Substitutions in a nanobody against PrtN

The surface covered by this nanobody was a patch of helix and neighboring loop on PrtN, the transcriptional regulator of pyocin genes from Gammaproteobacteria. All the structures and binding effects below were computed, and none was measured.

Target sequence, possibly a single domain: MPRQETVELVYRIFGDVLVPLEQVRERWFRNLNKENFSKALACGRIALPVTTLDDSHKAMQFVALDHLAAYVDQRANQAG

Starting nanobody: EVQLVESGGGLVQAGGSLRLSCVASGIIIKNNFMAWYRQPPGNERDWVATILGDRIFTADSVKGRFTVSRDNAKNTLYLQMNSLEPEDTATYYCWDNRENIWGQGTLVTVSS

Backbone model:
Amino acid sequence: MPRQETVELVYRIFGDVLVPLEQVRERWFRNLNKENFSKALACGRIALPVTTLDDSHKAMQFVALDHLAAYVDQRANQAG
Amino acid sequence: EVQLVESGGGLVQAGGSLRLSCVASGIIIKNNFMAWYRQPPGNERDWVATILGDRIFTADSVKGRFTVSRDNAKNTLYLQMNSLEPEDTATYYCWDNRENIWGQGTLVTVSS
Repeated sequence: MPRQETVELVYRIFGDVLVPLEQVRERWFRNLNKENFSKALACGRIALPVTTLDDSHKAMQFVALDHLAAYVDQRANQAG
Repeated sequence: EVQLVESGGGLVQAGGSLRLSCVASGIIIKNNFMAWYRQPPGNERDWVATILGDRIFTADSVKGRFTVSRDNAKNTLYLQMNSLEPEDTATYYCWDNRENIWGQGTLVTVSS
């Protein structure tokens, strides 16, 4: 489980419990264009759970806020 | 309970083809971010291919030979493997991103 402090700080950044995948890229992975970001997710270099809100094949993709916070905590542990 | 069960592995001659299946239970896999990985004997698990929404990504080593597809009615992910080479010998695993769950694997052996 991510630290509650991290969840609160990430919420201040994004303002939502489900964050559109493109917003995650623009905020945290701007060094990667859309294609390279998708490849990084696909091959496992960026380990983020991705979800949708409906079953349509064109459903918008999101990352849950808790998973973003957990990602931050995990990266901070590895670096520290 | 969420489970992924791979099948379709076996012994095949170089140049041959196999289709692997990954049947999911306990989740609906439609639109899920899912992938195939493989582990050659005595080596690390390697990424093979991913389906992410309506997009497909394939490792360079198998591009043009392997194809991922999904049958939503059967709740099944497939890996079509053509022009098989001895270097493709491995246990192949199905993986679901959201649940972070793996199948038990299916062994593919490619003889020369």

Numbering runs sequentially along each chain, without an antibody scheme. Substitutions were always in the nanobody, and each mutant was built on and compared with the best design so far, the reference.

The first mutant put leucine in place of Phe33 in CDR1 and tryptophan in place of Phe57 in CDR2. Phe33 had rested on the target's Leu41, Ala42 and Val50, and Phe57 on its Ser38, Lys39 and Ala42. My read on the prediction: probably a large loss in affinity. No reliable binding arrangement emerged. Resizing both side chains around target Ala42 may have spoiled the fit, but neither could be blamed alone.

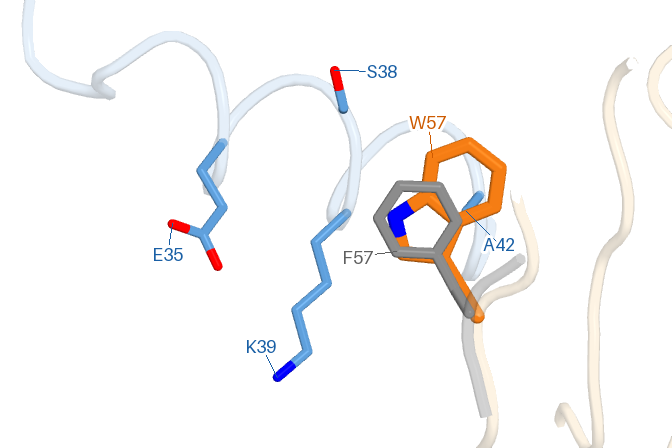
Tryptophan (orange) in place of Phe57 (gray), with target Glu35, Ser38, Lys39 and Ala42 (blue). Throughout, dashed lines are the polar contacts of just the one model drawn; the text counts only contacts that most of the models share.

The second mutant paired tryptophan in place of Phe57 with alanine in place of Arg98, a CDR3 residue that had only grazed target Val50 and Thr51. The predicted consequence was much worse binding. Again the nanobody found no convincing position. The shared tryptophan was a suspect, although it had not been tested by itself.

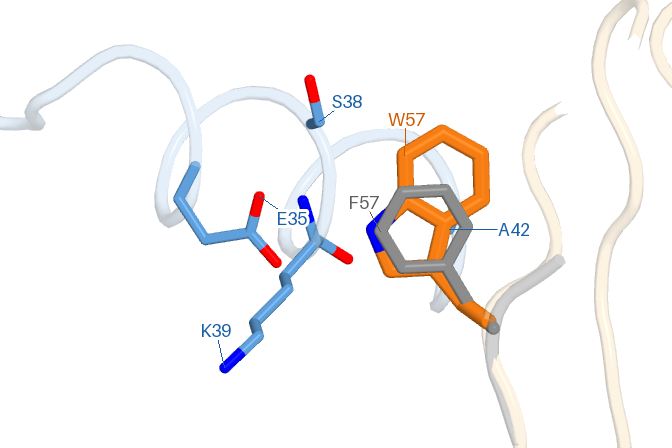
Tryptophan in place of Phe57, overlaid on the earlier pose beside target Ser38, Lys39 and Ala42.

The third mutant combined leucine in place of Phe33, tryptophan in place of Phe57 and arginine in place of Lys30. That CDR1 lysine had lain against target Asp55 and hydrogen-bonded to its backbone. When these were modeled, the complex was strongly destabilized. Its geometry was uncertain, and exchanging one positive side chain for another had not rescued the other two substitutions.

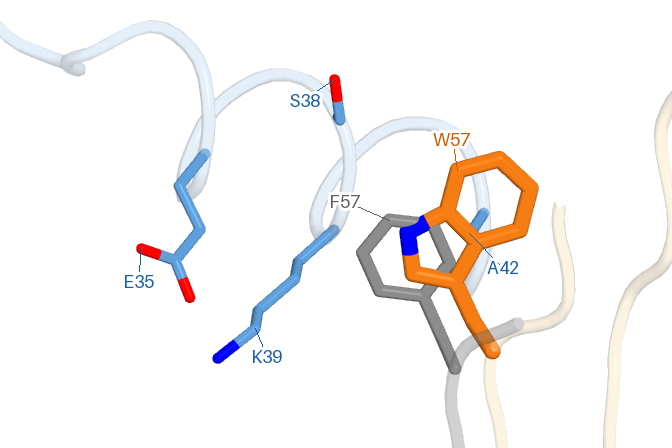
Tryptophan in place of Phe57, near target Glu35, Ser38, Lys39 and Ala42.

Next came tryptophan in place of both Leu52 and Phe57 in CDR2. Leu52 had scarcely reached target Ser38 and Gln61. I read this prediction as a probable gain in affinity, and the mutant became the reference. Trp52 spread across target Leu21, Ser38, Leu41, Val50 and Gln61, while Trp57 kept the phenylalanine's partners. The nanobody's Asn31 picked up target His57 but lost its bond to the Ser56 backbone, and its Arg55 lost a salt bridge to target Glu35. The broad ring at 52 likely filled a partly hydrophobic space that leucine had left open, though the gain belonged to the pair.

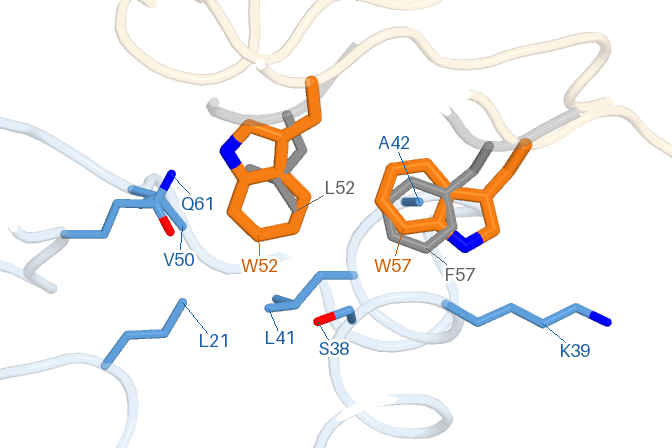
Tryptophans in place of Leu52 and Phe57, with target Leu21, Ser38, Lys39, Leu41, Ala42, Val50 and Gln61.

The fifth mutant had leucine in place of both Trp57 and Asn97. Asn97, in CDR3, had hydrogen-bonded to the backbone of target Leu48 and Val50 and leaned on Pro49. Binding was predicted to worsen greatly, and no trustworthy pose remained. A leucine side chain cannot make hydrogen bonds and offers less surface than tryptophan, so either site could have suffered.

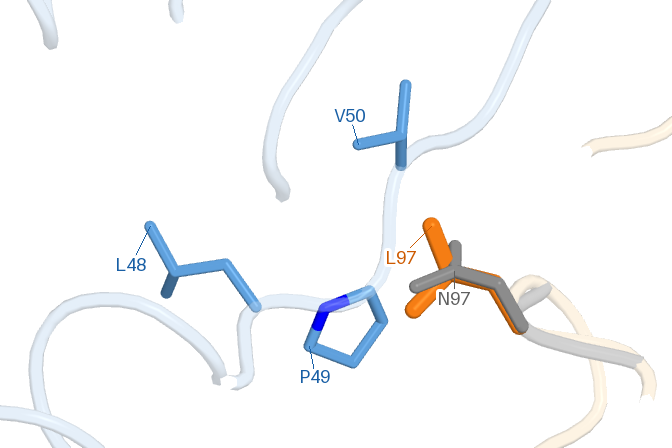
Leucine in place of Asn97, overlaid on the earlier pose by target Leu48, Pro49 and Val50.

The sixth put isoleucine in place of Thr50 and glutamine in place of Asn97. Thr50, in CDR2, had touched target Ala42 and hydrogen-bonded to its backbone. The modeled complex was heavily destabilized. The nanobody sat differently, with Ile50 on target Leu9 and Ile13, and Gln97 at target Arg3, Val72 and Asp73. Removing a hydroxyl and lengthening an amide plausibly upset the backbone bonds that had set the original position.

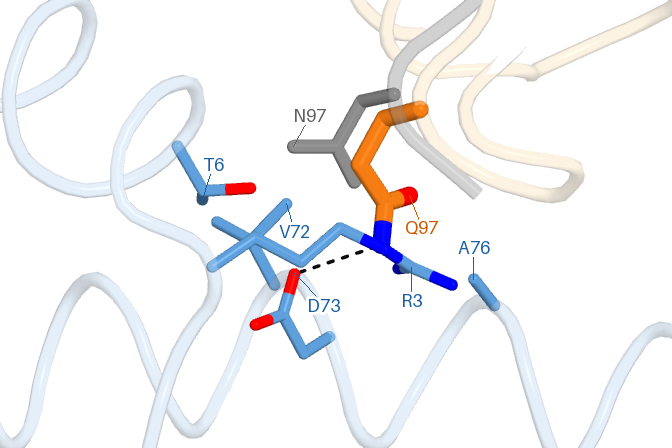
Glutamine in place of Asn97 near target Arg3, Val72 and Asp73, with the old binder overlaid on the new pose.

The seventh carried aspartate in place of Trp57 and alanine in place of Arg98. The tryptophan had covered target Ser38, Lys39 and Ala42, while the arginine had brushed Pro49 through Thr52 and Asp55. My read here was a probable steep loss in computed affinity. The pose shifted, with Asp57 touching target Ile13 and forming a salt bridge to Arg27, and the Ala98 backbone bonding to target Arg3. A small charged group was presumably a poor replacement for a ring lying on a helix.

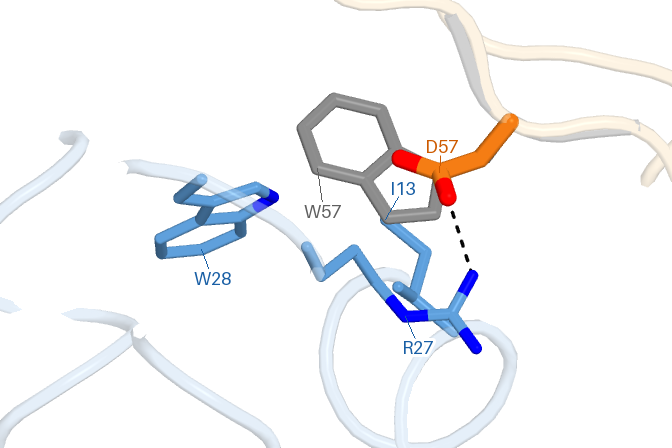
Aspartate in place of Trp57 near target Ile13, Arg27 and Trp28, with the old binder overlaid on the new pose.

The eighth introduced isoleucine in place of Phe33, leucine in place of Gly53 and aspartate in place of Asn97. Gly53, in CDR2, had no lasting target contact, while the others held the partners already described. Predicted binding worsened sharply, with no dependable pose. Aspartate lacks asparagine's hydrogen-bond donor, which may have mattered, but the other substitutions could also have distorted their loops.

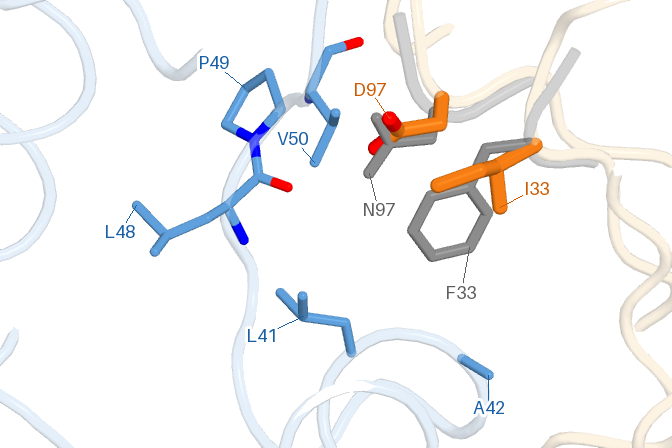
Isoleucine in place of Phe33 and aspartate in place of Asn97, overlaid on the earlier pose by target Leu41, Ala42, Leu48, Pro49 and Val50.

The ninth used threonine in place of the nanobody's Asp54 and lysine in place of Arg98. Asp54, in CDR2, had just skimmed target His57, and Arg98 also made only glancing contacts. Once modeled, the complex was severely destabilized and had no well-defined arrangement. Such light contacts did not explain the result.

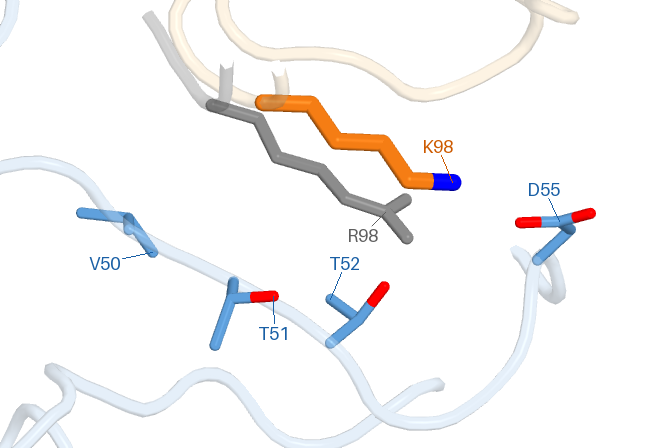
Lysine in place of Arg98, overlaid on the earlier pose by target Val50, Thr51, Thr52 and Asp55.

The tenth put glutamate in place of Arg55, a CDR2 residue hydrogen-bonded to target Ser38, and asparagine in place of the helix-covering Trp57. I took the prediction as a probable major loss in affinity. The docking was unresolved. The ring's packing surface was gone, and the new negative charge may have been unwelcome near target Glu35.

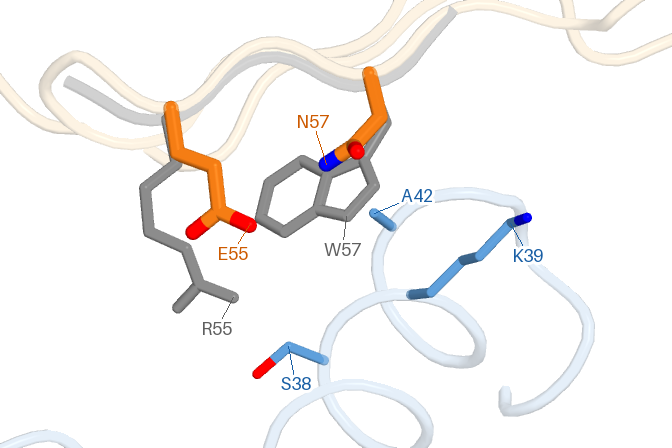
Glutamate in place of Arg55 and asparagine in place of Trp57, overlaid on the earlier pose by target Ser38, Lys39 and Ala42.

The eleventh had valine in place of Ile29 and arginine in place of Lys30. Neither CDR1 residue touched the target consistently in the reference. Binding was predicted to improve, so both substitutions were carried forward. Val29 stayed off the target, Arg30 lightly met target Asp55, and the nanobody's Arg98 gained a hydrogen bond to target Thr51. A subtle loop adjustment was possible, but the contacts explained little.

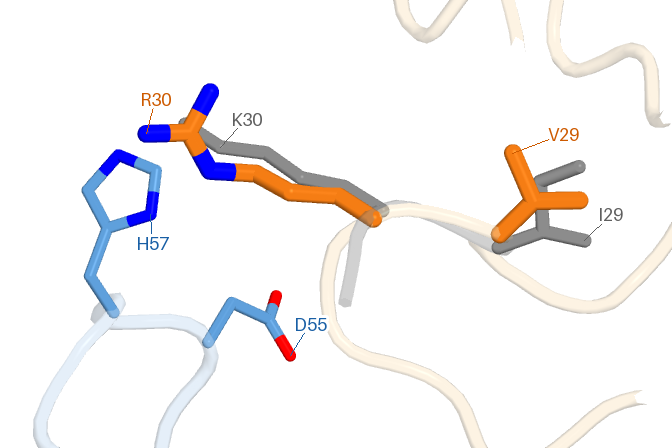
Valine in place of Ile29 and arginine in place of Lys30, with target Asp55 and His57.

The twelfth combined tyrosine in place of Asn31 with glutamate in place of both Arg55 and Trp57. Asn31, in CDR1, had bonded to the target's Asp55 backbone and rested on its His57, while the other two lay along the Ser38 helix. In the model, the complex was greatly destabilized, leaving no credible pose. Added negative charge near target Glu35, the missing ring or the bulky tyrosine could each have contributed.

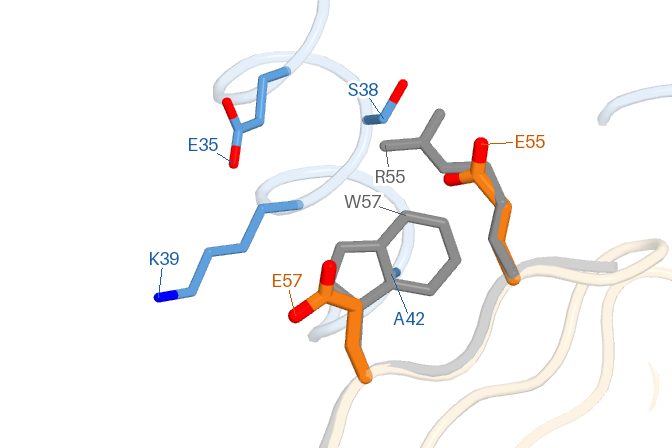
Glutamates in place of Arg55 and Trp57, overlaid on the earlier pose by target Glu35, Ser38, Lys39 and Ala42.

The thirteenth placed leucine at Arg30, which had grazed target Asp55, and aspartate at the backbone-bonding Asn97. My read was another probable large drop in predicted affinity. The nanobody could not be positioned with confidence. I suspected the aspartate more, since a carboxylate would face backbone carbonyls poorly, but it was not tested alone.

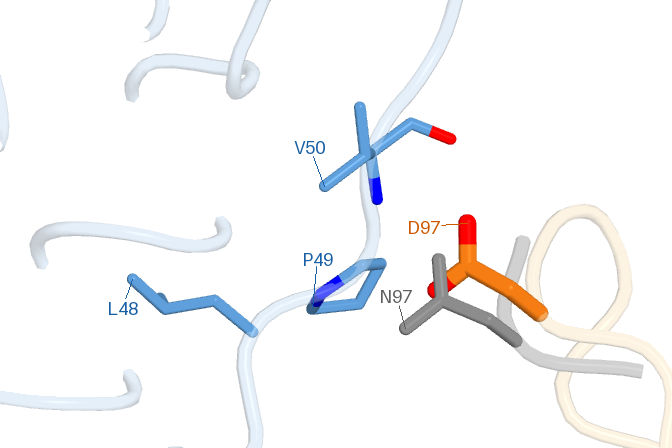
Aspartate in place of Asn97, overlaid on the earlier pose by target Leu48, Pro49 and Val50.

The fourteenth had asparagine in place of Thr50 and glycine in place of Arg55, which had hydrogen-bonded to the target's Ala42 backbone and Ser38, respectively. Computed binding became far worse, without a settled pose. Asparagine is polar but differs from threonine in reach and shape, and glycine has no side chain, so both links to the helix may have been lost.

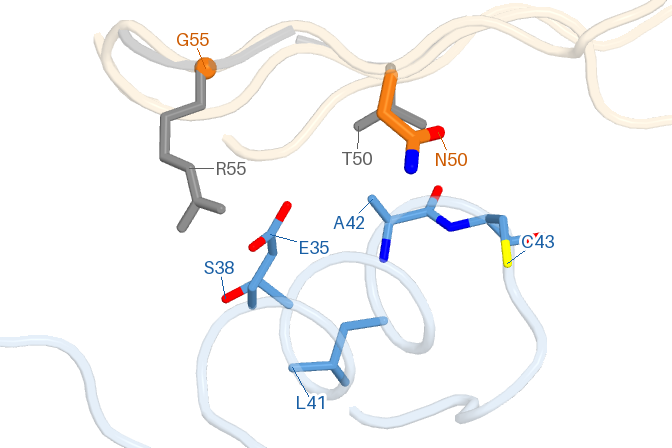
Asparagine in place of Thr50 and glycine in place of Arg55, overlaid on the earlier pose by target Ser38, Leu41, Ala42 and Cys43.

The sixteen-residue stretch of numbering aside, the next mutant changed CDR1 and CDR3 together, with histidine in place of Asn32, leucine in place of Phe33 and alanine in place of Arg98. Asn32 had no regular partner, Phe33 lay on target Leu41, Ala42 and Val50, and Arg98 touched and bonded to target Thr51. When this set was modeled, the complex was stabilized, and it became the reference. His32 made no steady contact, Leu33 kept target Leu41 and Ala42, and Ala98 skimmed Pro49 and Val50. The nanobody's Ile28 now met target Asp55, and its Asn31 traded the Asp55 backbone bond for packing and a hydrogen bond with target Thr52. Smaller side chains may have let CDR1 resettle. Leu33 and Ala98 had both appeared in failed mutants, so their value probably depended on their neighbors.

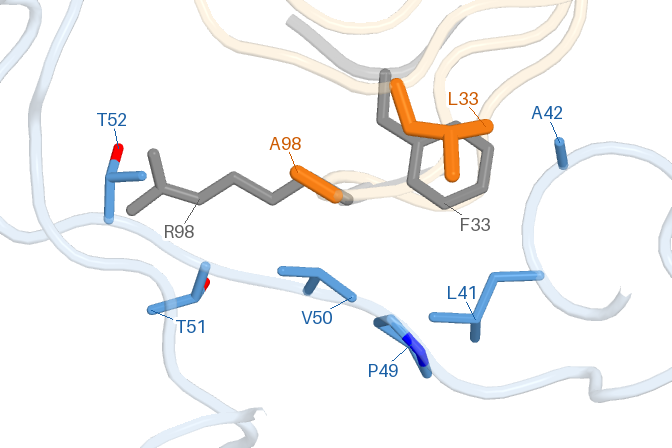
Leucine in place of Phe33 and alanine in place of Arg98, with target Leu41, Ala42, Pro49, Val50, Thr51 and Thr52.

The sixteenth put lysine in place of Trp52, which had covered target Leu21, Ser38, Leu41 and Gln61, and leucine in place of Asn97, still bonded to the target's Leu48 and Val50 backbone. I read the prediction as a probable heavy loss in affinity. No clear pose survived, plausibly because a charge replaced a ring against the target's leucines while the amide's bonds also disappeared.

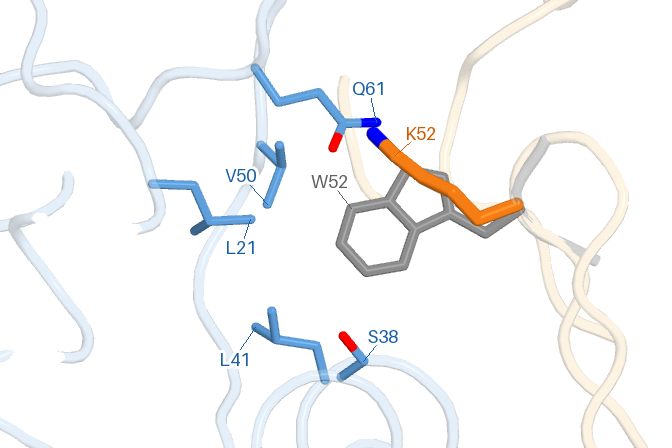
Lysine in place of Trp52, overlaid on the earlier pose by target Leu21, Ser38, Leu41, Val50 and Gln61.

The best design overall was the fifteenth mutant, carrying Val29, Arg30, His32, Leu33, Trp52, Trp57 and Ala98. It had a confidently modeled interface and was predicted to bind far better than the start.

Final nanobody: EVQLVESGGGLVQAGGSLRLSCVASGIIVRNHLMAWYRQPPGNERDWVATIWGDRIWTADSVKGRFTVSRDNAKNTLYLQMNSLEPEDTATYYCWDNAENIWGQGTLVTVSS

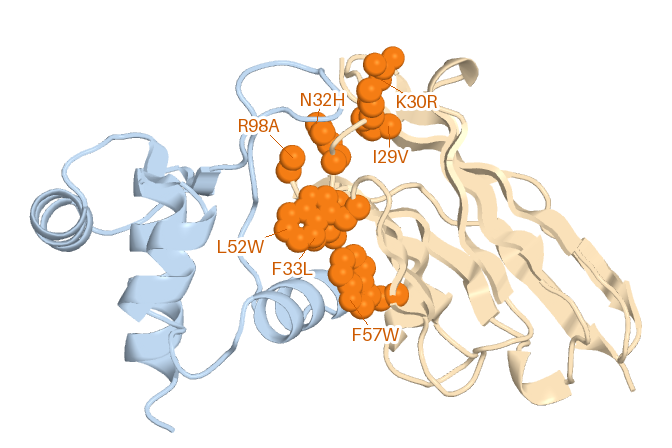
The final complex, with the target pale blue, the binder pale orange and side chains that differ from the start as orange spheres.

Taken together, the predictions favored hydrophobic cover around the target's Ser38 to Ala42 helix: tryptophan at nanobody position 52 reaching target Leu21 and Leu41, an aromatic ring at 57, leucine or phenylalanine at 33 depending on context, and the unchanged framework Trp47 on target Ala42 and Cys43. They also favored short polar side chains facing the target's backbone, namely Thr50 at Ala42, Asn97 at Leu48 and Val50, and Asn31 at the loop spanning Thr52 to Ser56. At the edges, the nanobody's Arg55 bonded to target Ser38 and its Asp54 to target His57.

The predictions argued against replacing Asn97 or Thr50, putting lysine at 52, losing the ring at 57, or placing glutamate or glycine at 55. Every substitution was tested in combination, so these preferences remain inferences.